Designing a minibinder against a peptidase C39-like domain

A tyrosine on an exposed strand marks the middle of this site, with its backbone free to pair with a binder strand and a loop aspartate nearby. The target is a peptidase C39-like domain-containing protein from Methanosarcinaceae, and the binder is a 63-residue minibinder. All structures and effects described here are computed predictions, and none has been checked by experiment.

Target sequence: MDGSLRTWEDDNIFCGPIAAGITLIYFDDQHYDGFVDSSNENQDDLLSLIINGGYIPNQGTTALTIKNGLNDYLEDQNLDDDYSADSRYSFSFSKLKSLINSDKPAIVLTVNHPTYTNHWLIAHGYVELINYKYMIVNNGWGGNNVNVAVDGYIDDMVYID

Starting binder sequence: DPPYKFIIKMANRPKFKFEVNNEEDYKEAIDKLKTLFLEDKDEDLFKNLEEIFKALKEAIEKR

Predicted complex (target, then binder):
Amino acid sequence: MDGSLRTWEDDNIFCGPIAAGITLIYFDDQHYDGFVDSSNENQDDLLSLIINGGYIPNQGTTALTIKNGLNDYLEDQNLDDDYSADSRYSFSFSKLKSLINSDKPAIVLTVNHPTYTNHWLIAHGYVELINYKYMIVNNGWGGNNVNVAVDGYIDDMVYID
Amino acid sequence: DPPYKFIIKMANRPKFKFEVNNEEDYKEAIDKLKTLFLEDKDEDLFKNLEEIFKALKEAIEKR
């Protein structure tokens, strides 16, 4: 699976947990198949585990709550010796490139974005021209491989490394 | 004028670098990307990059 998840048809109130779920499925598919148990590879079941299992709240999510929830999840999966979640409170295109060059996606916050408002995206690619920088994202709305310009609307990051 | 460096990397795919000075370089880069991304599952990626490709072409034409 390329990290795509079925999005909710309602508001984006679950975008933090959805971004975490997409990231976990990505790691399960591409790095190690122990990230997501086979019983939870259904997107709705995984999302329910993340929220109702008490890892990441479905409202008021921040970079810290996503990071802590991912680390709690990794510990419960016995992956915390090999993987950990970390966060930045400001976007770094250099850090994004480092992660993606190592085949790892990053969860990225938009703030007051014209399209996404306040929303969590999952960056799994980048495009660089001398004067232009883009992320290639899963938008958590059912859209994948969507380009998003790196500009002043792009903020926090959370990633598993 | 230095060439425009166009870099694209997707997780779990090869990194691609192109140096583009003119329209012929641009067409070569686009053809290579089409070949690599227009398998059925990647066609949406190529379509979503068209805005970026247009910006690159316009920059070349201003030279």

The binder's first strand pairs with the target backbone at Glu128 and that tyrosine, Tyr126. The following binder loop meets target His124 and Asp103, while the binder's second helix covers target Val127, Leu129, Tyr134 and Ile136. Every edit is made in the binder, and each design is compared with the parent, the best design so far.

With p.Ile7Leu + p.Leu45Phe, predicted affinity falls. Leu7 keeps the backbone bond to target Glu128 and adds contact with Tyr126, but Phe45 loses the leucine's hold on target Ile136. Packing also thins elsewhere, so the cause may be shared.

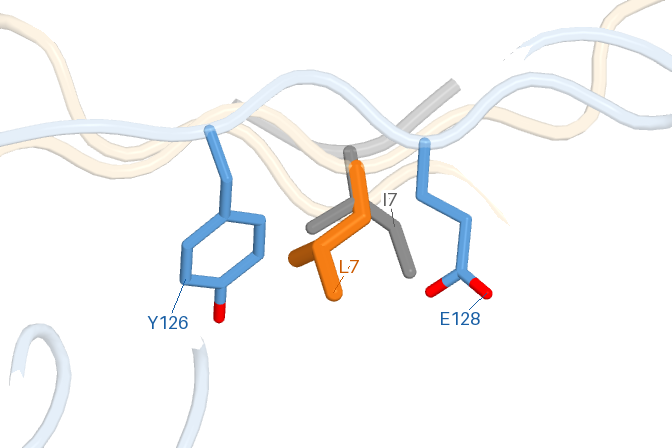
Edit p.Ile7Leu beside target Tyr126 and Glu128, with the old side chain gray, the new one orange and target residues blue. Here and below, any dashes link polar atoms that lie close in one sampled model; the text follows the consensus of the predictions, so the two can differ.

The edit p.Met10Pro is predicted to weaken binding greatly. Met10 lies against target Gly125 and Ile136, whereas the proline variant cannot be placed reliably. Proline has a constrained backbone and no amide hydrogen, so it probably distorts the pairing strand.

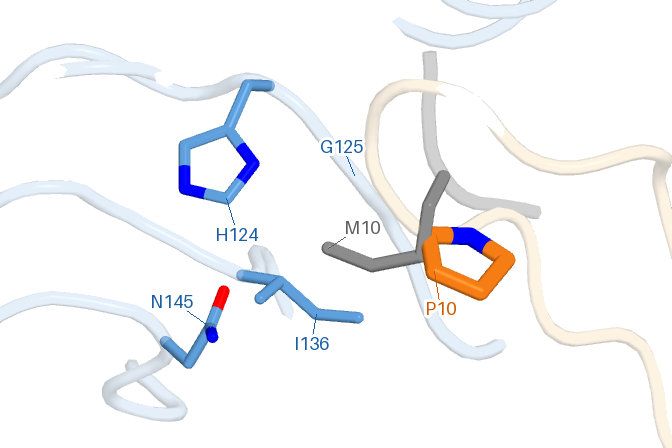
Edit p.Met10Pro near target His124, Gly125 and Ile136.

After p.Leu45Met, predicted affinity is essentially unchanged, and the parent stays. Both hydrophobic side chains reach from the helix to target Ile136 and Asn145.

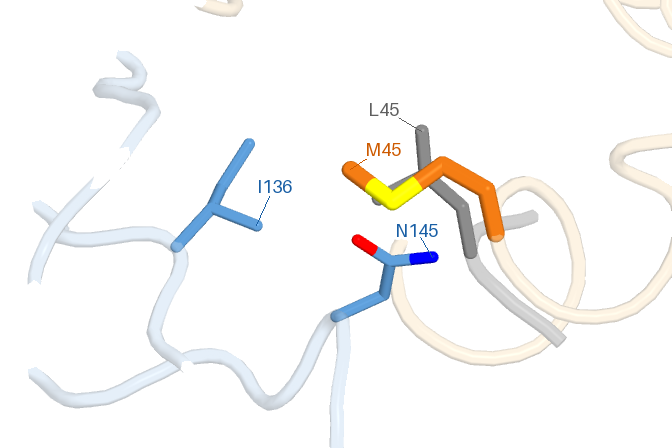
Edit p.Leu45Met with target Ile136 and Asn145.

The design p.Asn12Tyr + p.Leu49Trp is predicted to bind more weakly. Tyr12 trades the asparagine's hydrogen bonds to target Tyr26 and Gln30 for broader packing and a bond to the Gln30 backbone. Trp49 reaches target Val127, Ile136 and Asn147 and bonds to the Asn145 backbone, which binder Asn48 releases. The large rings may add contacts at the expense of the surrounding fit.

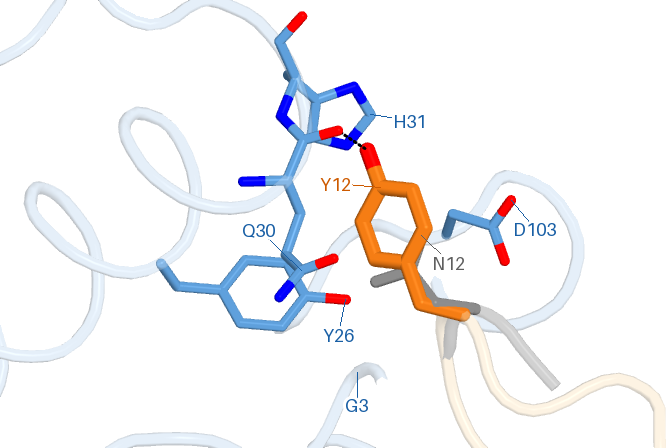
Edit p.Asn12Tyr among target Tyr26, Gln30, His31 and Asp103.

The pair p.Met10Ser + p.Asn48Arg is predicted to impair binding. Small, polar Ser10 only grazes target Gly125 and Ile136, probably leaving a hydrophobic space unfilled. Arg48 loses the bond to the target Asn145 backbone, though its own backbone bonds to Asn147.

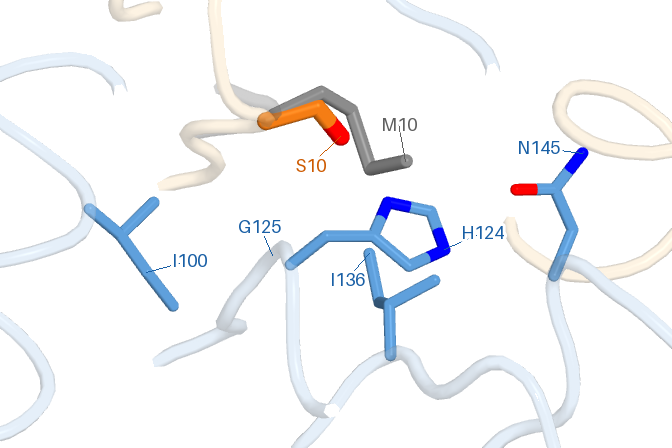
Edit p.Met10Ser near target His124, Gly125 and Ile136.

Predicted affinity for p.Lys9Ile + p.Leu45Glu + p.Glu51Arg falls sharply. Ile9 preserves strand pairing but cannot form the lysine's salt bridge to target Asp103. Glu45 bonds to target Asn145 while leaving hydrophobic Ile136, and Arg51 hardly reaches the target. The losses at positions 9 and 45 are both plausible causes.

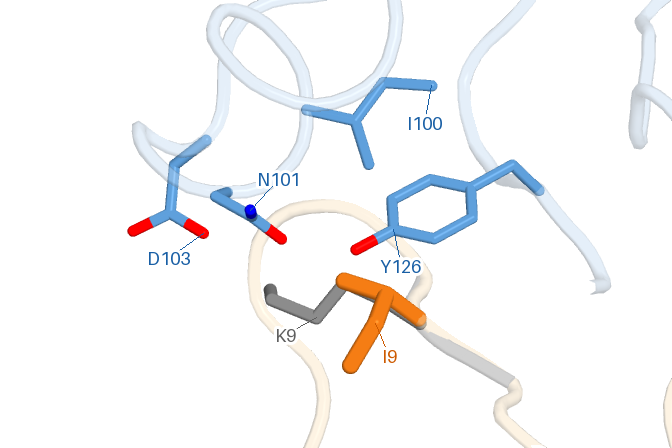
Edit p.Lys9Ile with target Ile100, Asn101, Asp103 and Tyr126.

The design p.Asn12Lys + p.Ala55Lys is predicted to bind more tightly and becomes the parent. Lys12 exchanges the bonds to target Tyr26 and Gln30 side chains for one to the Gln30 backbone, staying against Asp103. Lys55 lies along target Tyr132 and Tyr134, beyond alanine's reach. Lysine's long aliphatic stem suits aromatic surfaces, although either edit could supply the gain.

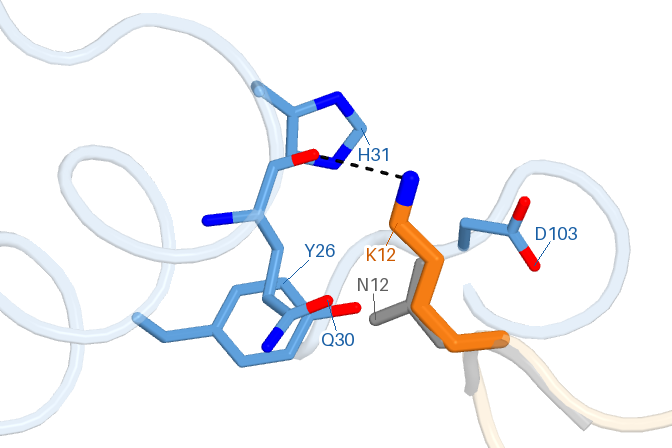
Edit p.Asn12Lys beside target Tyr26, Gln30 and Asp103.

With p.Tyr4Arg + p.Lys15Gln + p.Asn48Thr, predicted affinity falls. Gln15 gains a hydrogen bond to target Tyr126, and Thr48 keeps the bond to the Asn145 backbone. However, Arg4 gives up the tyrosine's contact with target Ile130, and binder Lys55 leaves target Tyr132. The lost packing may outweigh the polar gains.

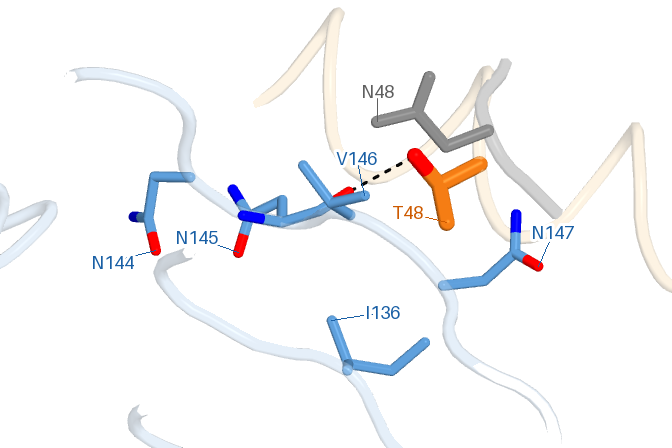
Edit p.Asn48Thr near target Asn145, Val146 and Asn147.

On its own, p.Asp42His is predicted to weaken binding. The loop aspartate has no lasting target contact, while histidine adds a hydrogen bond to target Asn145. The contacts do not explain this result.

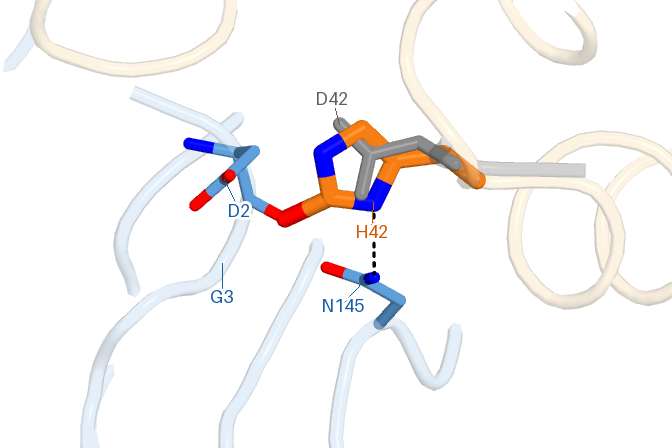
Edit p.Asp42His with target Asp2, Gly3 and Asn145.

The design p.Lys9Arg + p.Leu45Phe is predicted to bind more weakly. Arg9 retains the salt bridge to target Asp103 and adds a bond to the Asn101 backbone, and Phe45 here touches target Ile136. No lost contact accounts for the decline, though Phe45 has now appeared in both this and an earlier unfavorable design.

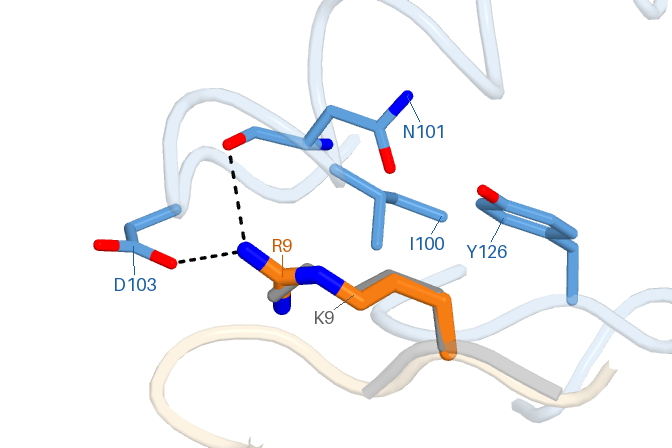
Edit p.Lys9Arg with target Ile100, Asn101, Asp103 and Tyr126.

Together, p.Lys5Ile + p.Phe6Leu + p.Ala11Val are predicted to strengthen binding, and all are carried forward. Ile5 remains peripheral, and Leu6 keeps target Leu129 while losing Val127. Val11 retains the backbone bond to target His124 and extends alanine's contact with Asp103 to Tyr26, Ile100, Lys104 and His124. Filling this recess is an attractive explanation, but the edit is not isolated.

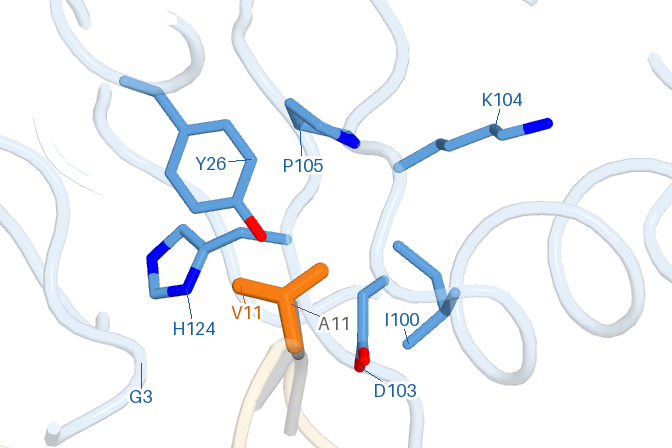
Edit p.Ala11Val among target Tyr26, Ile100, Asp103, Lys104 and His124.

For p.Leu6Gly + p.Asp44Asn, predicted affinity drops steeply. No trustworthy bound arrangement emerges. Glycine removes the side chain that meets target Leu129 and probably loosens the strand, making it a likelier cause than the mild change at position 44, which only brushes target Asn145 in the parent.

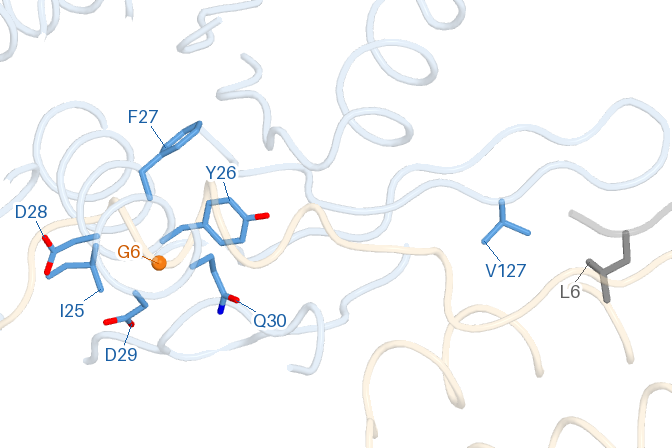
Edit p.Leu6Gly laid onto the parent's pose, with target Tyr26, Phe27, Gln30 and Val127.

With p.Met10Leu, predicted affinity rises, and this design becomes the parent. Leu10 keeps target Ile136 but no longer touches Gly125. Elsewhere, binder Lys12 gains contact with target Asp2, and binder Asp42 with target Met1. Leucine, less flexible than methionine, may seat the strand better while remaining hydrophobic.

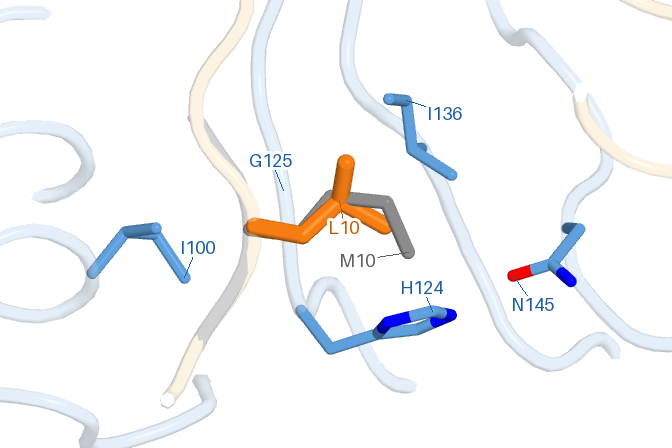
Edit p.Met10Leu near target His124, Gly125 and Ile136.

The design p.Ile8Ala + p.Asp40Ala + p.Leu45Lys is predicted to bind much more weakly. Ala8 is too short to cover target Val127, Ala40 loses target Met1, and charged Lys45 leaves target Ile136. Uncovering the hydrophobic face of the target's sheet probably explains much of the loss.

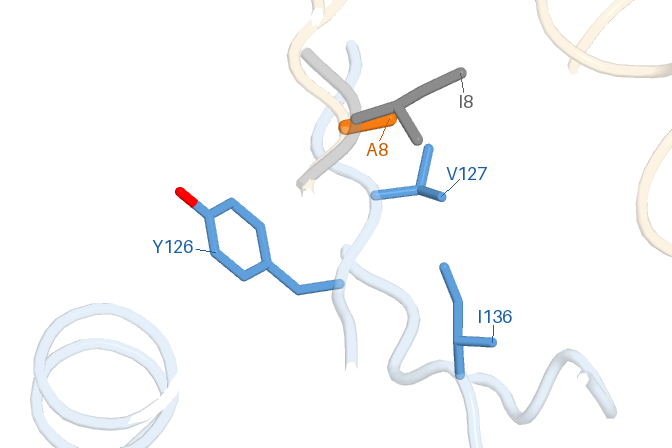
Edit p.Ile8Ala with target Tyr126, Val127 and Ile136.

The combination p.Leu10Ile + p.Val11Ala + p.Arg13Glu is predicted to impair binding. Ile10 still meets target Ile136, and Glu13 gains target Met1. Ala11 keeps its backbone bond, but its packing shrinks to target Asp103, consistent with valine filling the recess better.

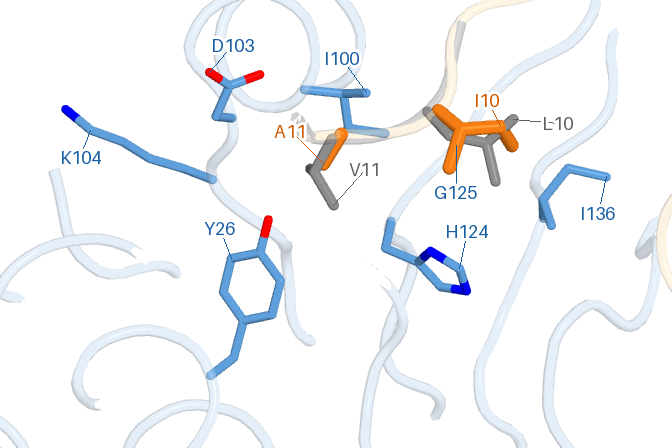
Edits p.Val11Ala + p.Leu10Ile near target Tyr26, Asp103, His124 and Ile136.

Introducing p.Ile52Met + p.Lys55Trp + p.Leu56Phe is predicted to weaken binding considerably. Met52 loses target Tyr134, while Trp55 keeps both target Tyr132 and Tyr134 and bonds to the latter. Phe56 still meets target Leu129. So little contact disappears that the size of the decline is hard to explain, though crowding along the helix is possible.

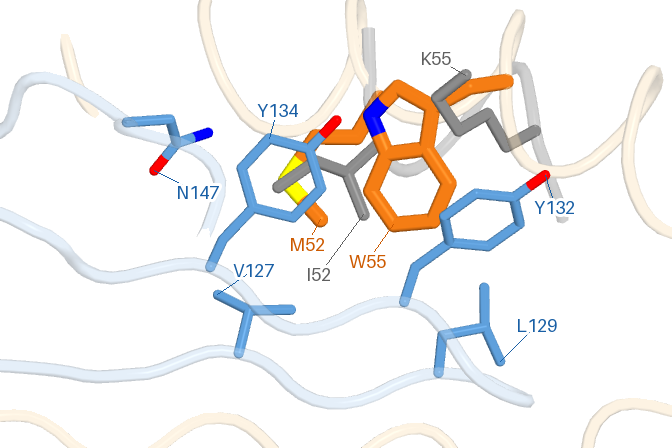
Edits p.Ile52Met + p.Lys55Trp facing target Val127, Tyr132, Tyr134 and Asn147.

After p.Tyr4Gln + p.Arg13Met, predicted affinity falls. Met13 gains contact with target Met1, but Gln4 scarcely reaches target Ile130. As with arginine at position 4, losing the ring against this hydrophobic residue may be the cost.

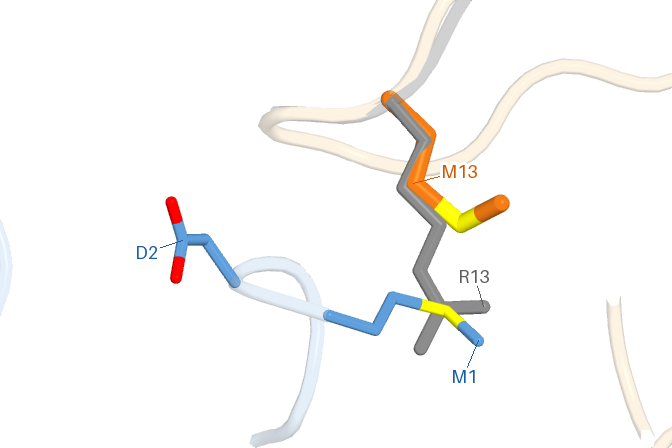
Edit p.Arg13Met with target Met1 and Asp2.

The pair p.Lys9Phe + p.Val11Ala is predicted to impair binding severely. Phe9 rests against target Ile100, Asn101 and Tyr126 but forfeits the salt bridge to Asp103, and Ala11 again leaves much of the recess empty. Both designs with an uncharged residue 9 fare very poorly, suggesting that the charge matters, though each carries other edits.

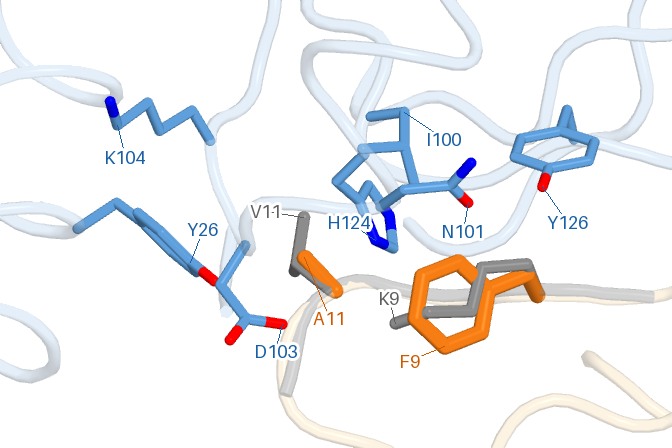
Edits p.Val11Ala + p.Lys9Phe near target Ile100, Asp103, His124 and Tyr126.

Applied to the current parent, p.Leu45Met is predicted to weaken binding. Methionine still meets target Ile136 and Asn145, while binder Asp42 loses target Met1. The contacts offer no firm explanation, but an edit that is neutral in one parent need not be neutral in another.

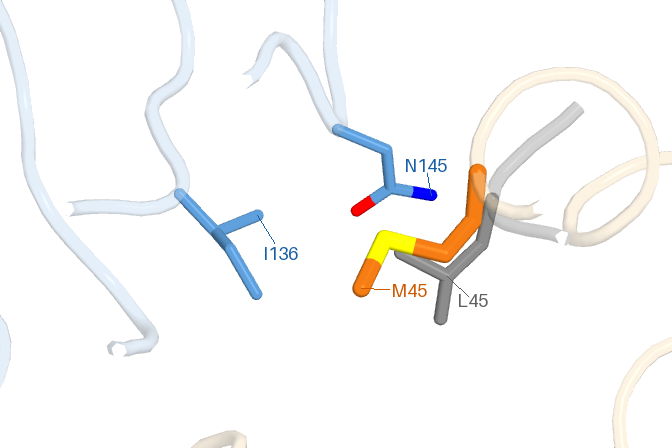
Edit p.Leu45Met beside target Ile136 and Asn145.

The best design overall carries p.Lys5Ile + p.Phe6Leu + p.Met10Leu + p.Ala11Val + p.Asn12Lys + p.Ala55Lys. It is predicted to bind far more tightly than the starting design, and its interface is modelled with confidence.

Final binder sequence: DPPYILIIKLVKRPKFKFEVNNEEDYKEAIDKLKTLFLEDKDEDLFKNLEEIFKKLKEAIEKR

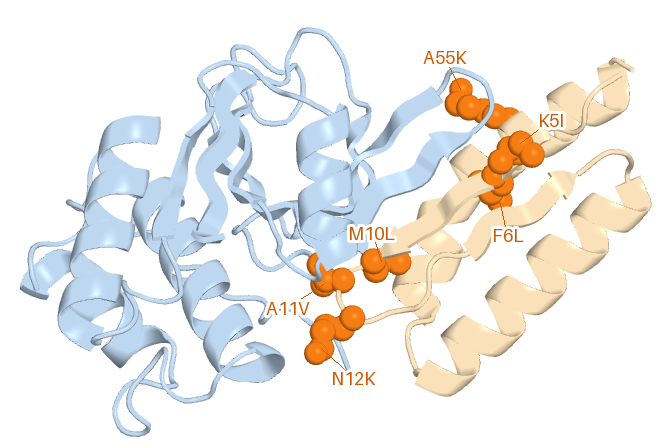
The final complex, with the target pale blue, the binder pale orange and side chains that differ from the start as orange spheres.

Against this target, the predictions favor a binder whose backbone at positions 7, 9 and 11 pairs with target Glu128, Tyr126 and His124. Hydrophobic side chains carry the adjoining face: binder Tyr4 on target Ile130, Leu6 and Leu56 on Leu129, Ile8 and Ile52 on Val127, and Leu10 and Leu45 on Ile136. Around target Asp103, they favor binder Lys9 for the salt bridge, a compact Val11 in the recess and Lys12 alongside. Binder Lys55 suits the target's Tyr132 and Tyr134. Many of these preferences rest on combined edits, with Leu10 the only gain shown in isolation.

The predictions disfavor proline or glycine in the pairing strand, small or charged replacements on the hydrophobic face, loss of the positive charge at binder position 9, and bulky aromatics on the contacting helix. An added hydrogen bond or a wider contact does not by itself raise predicted affinity.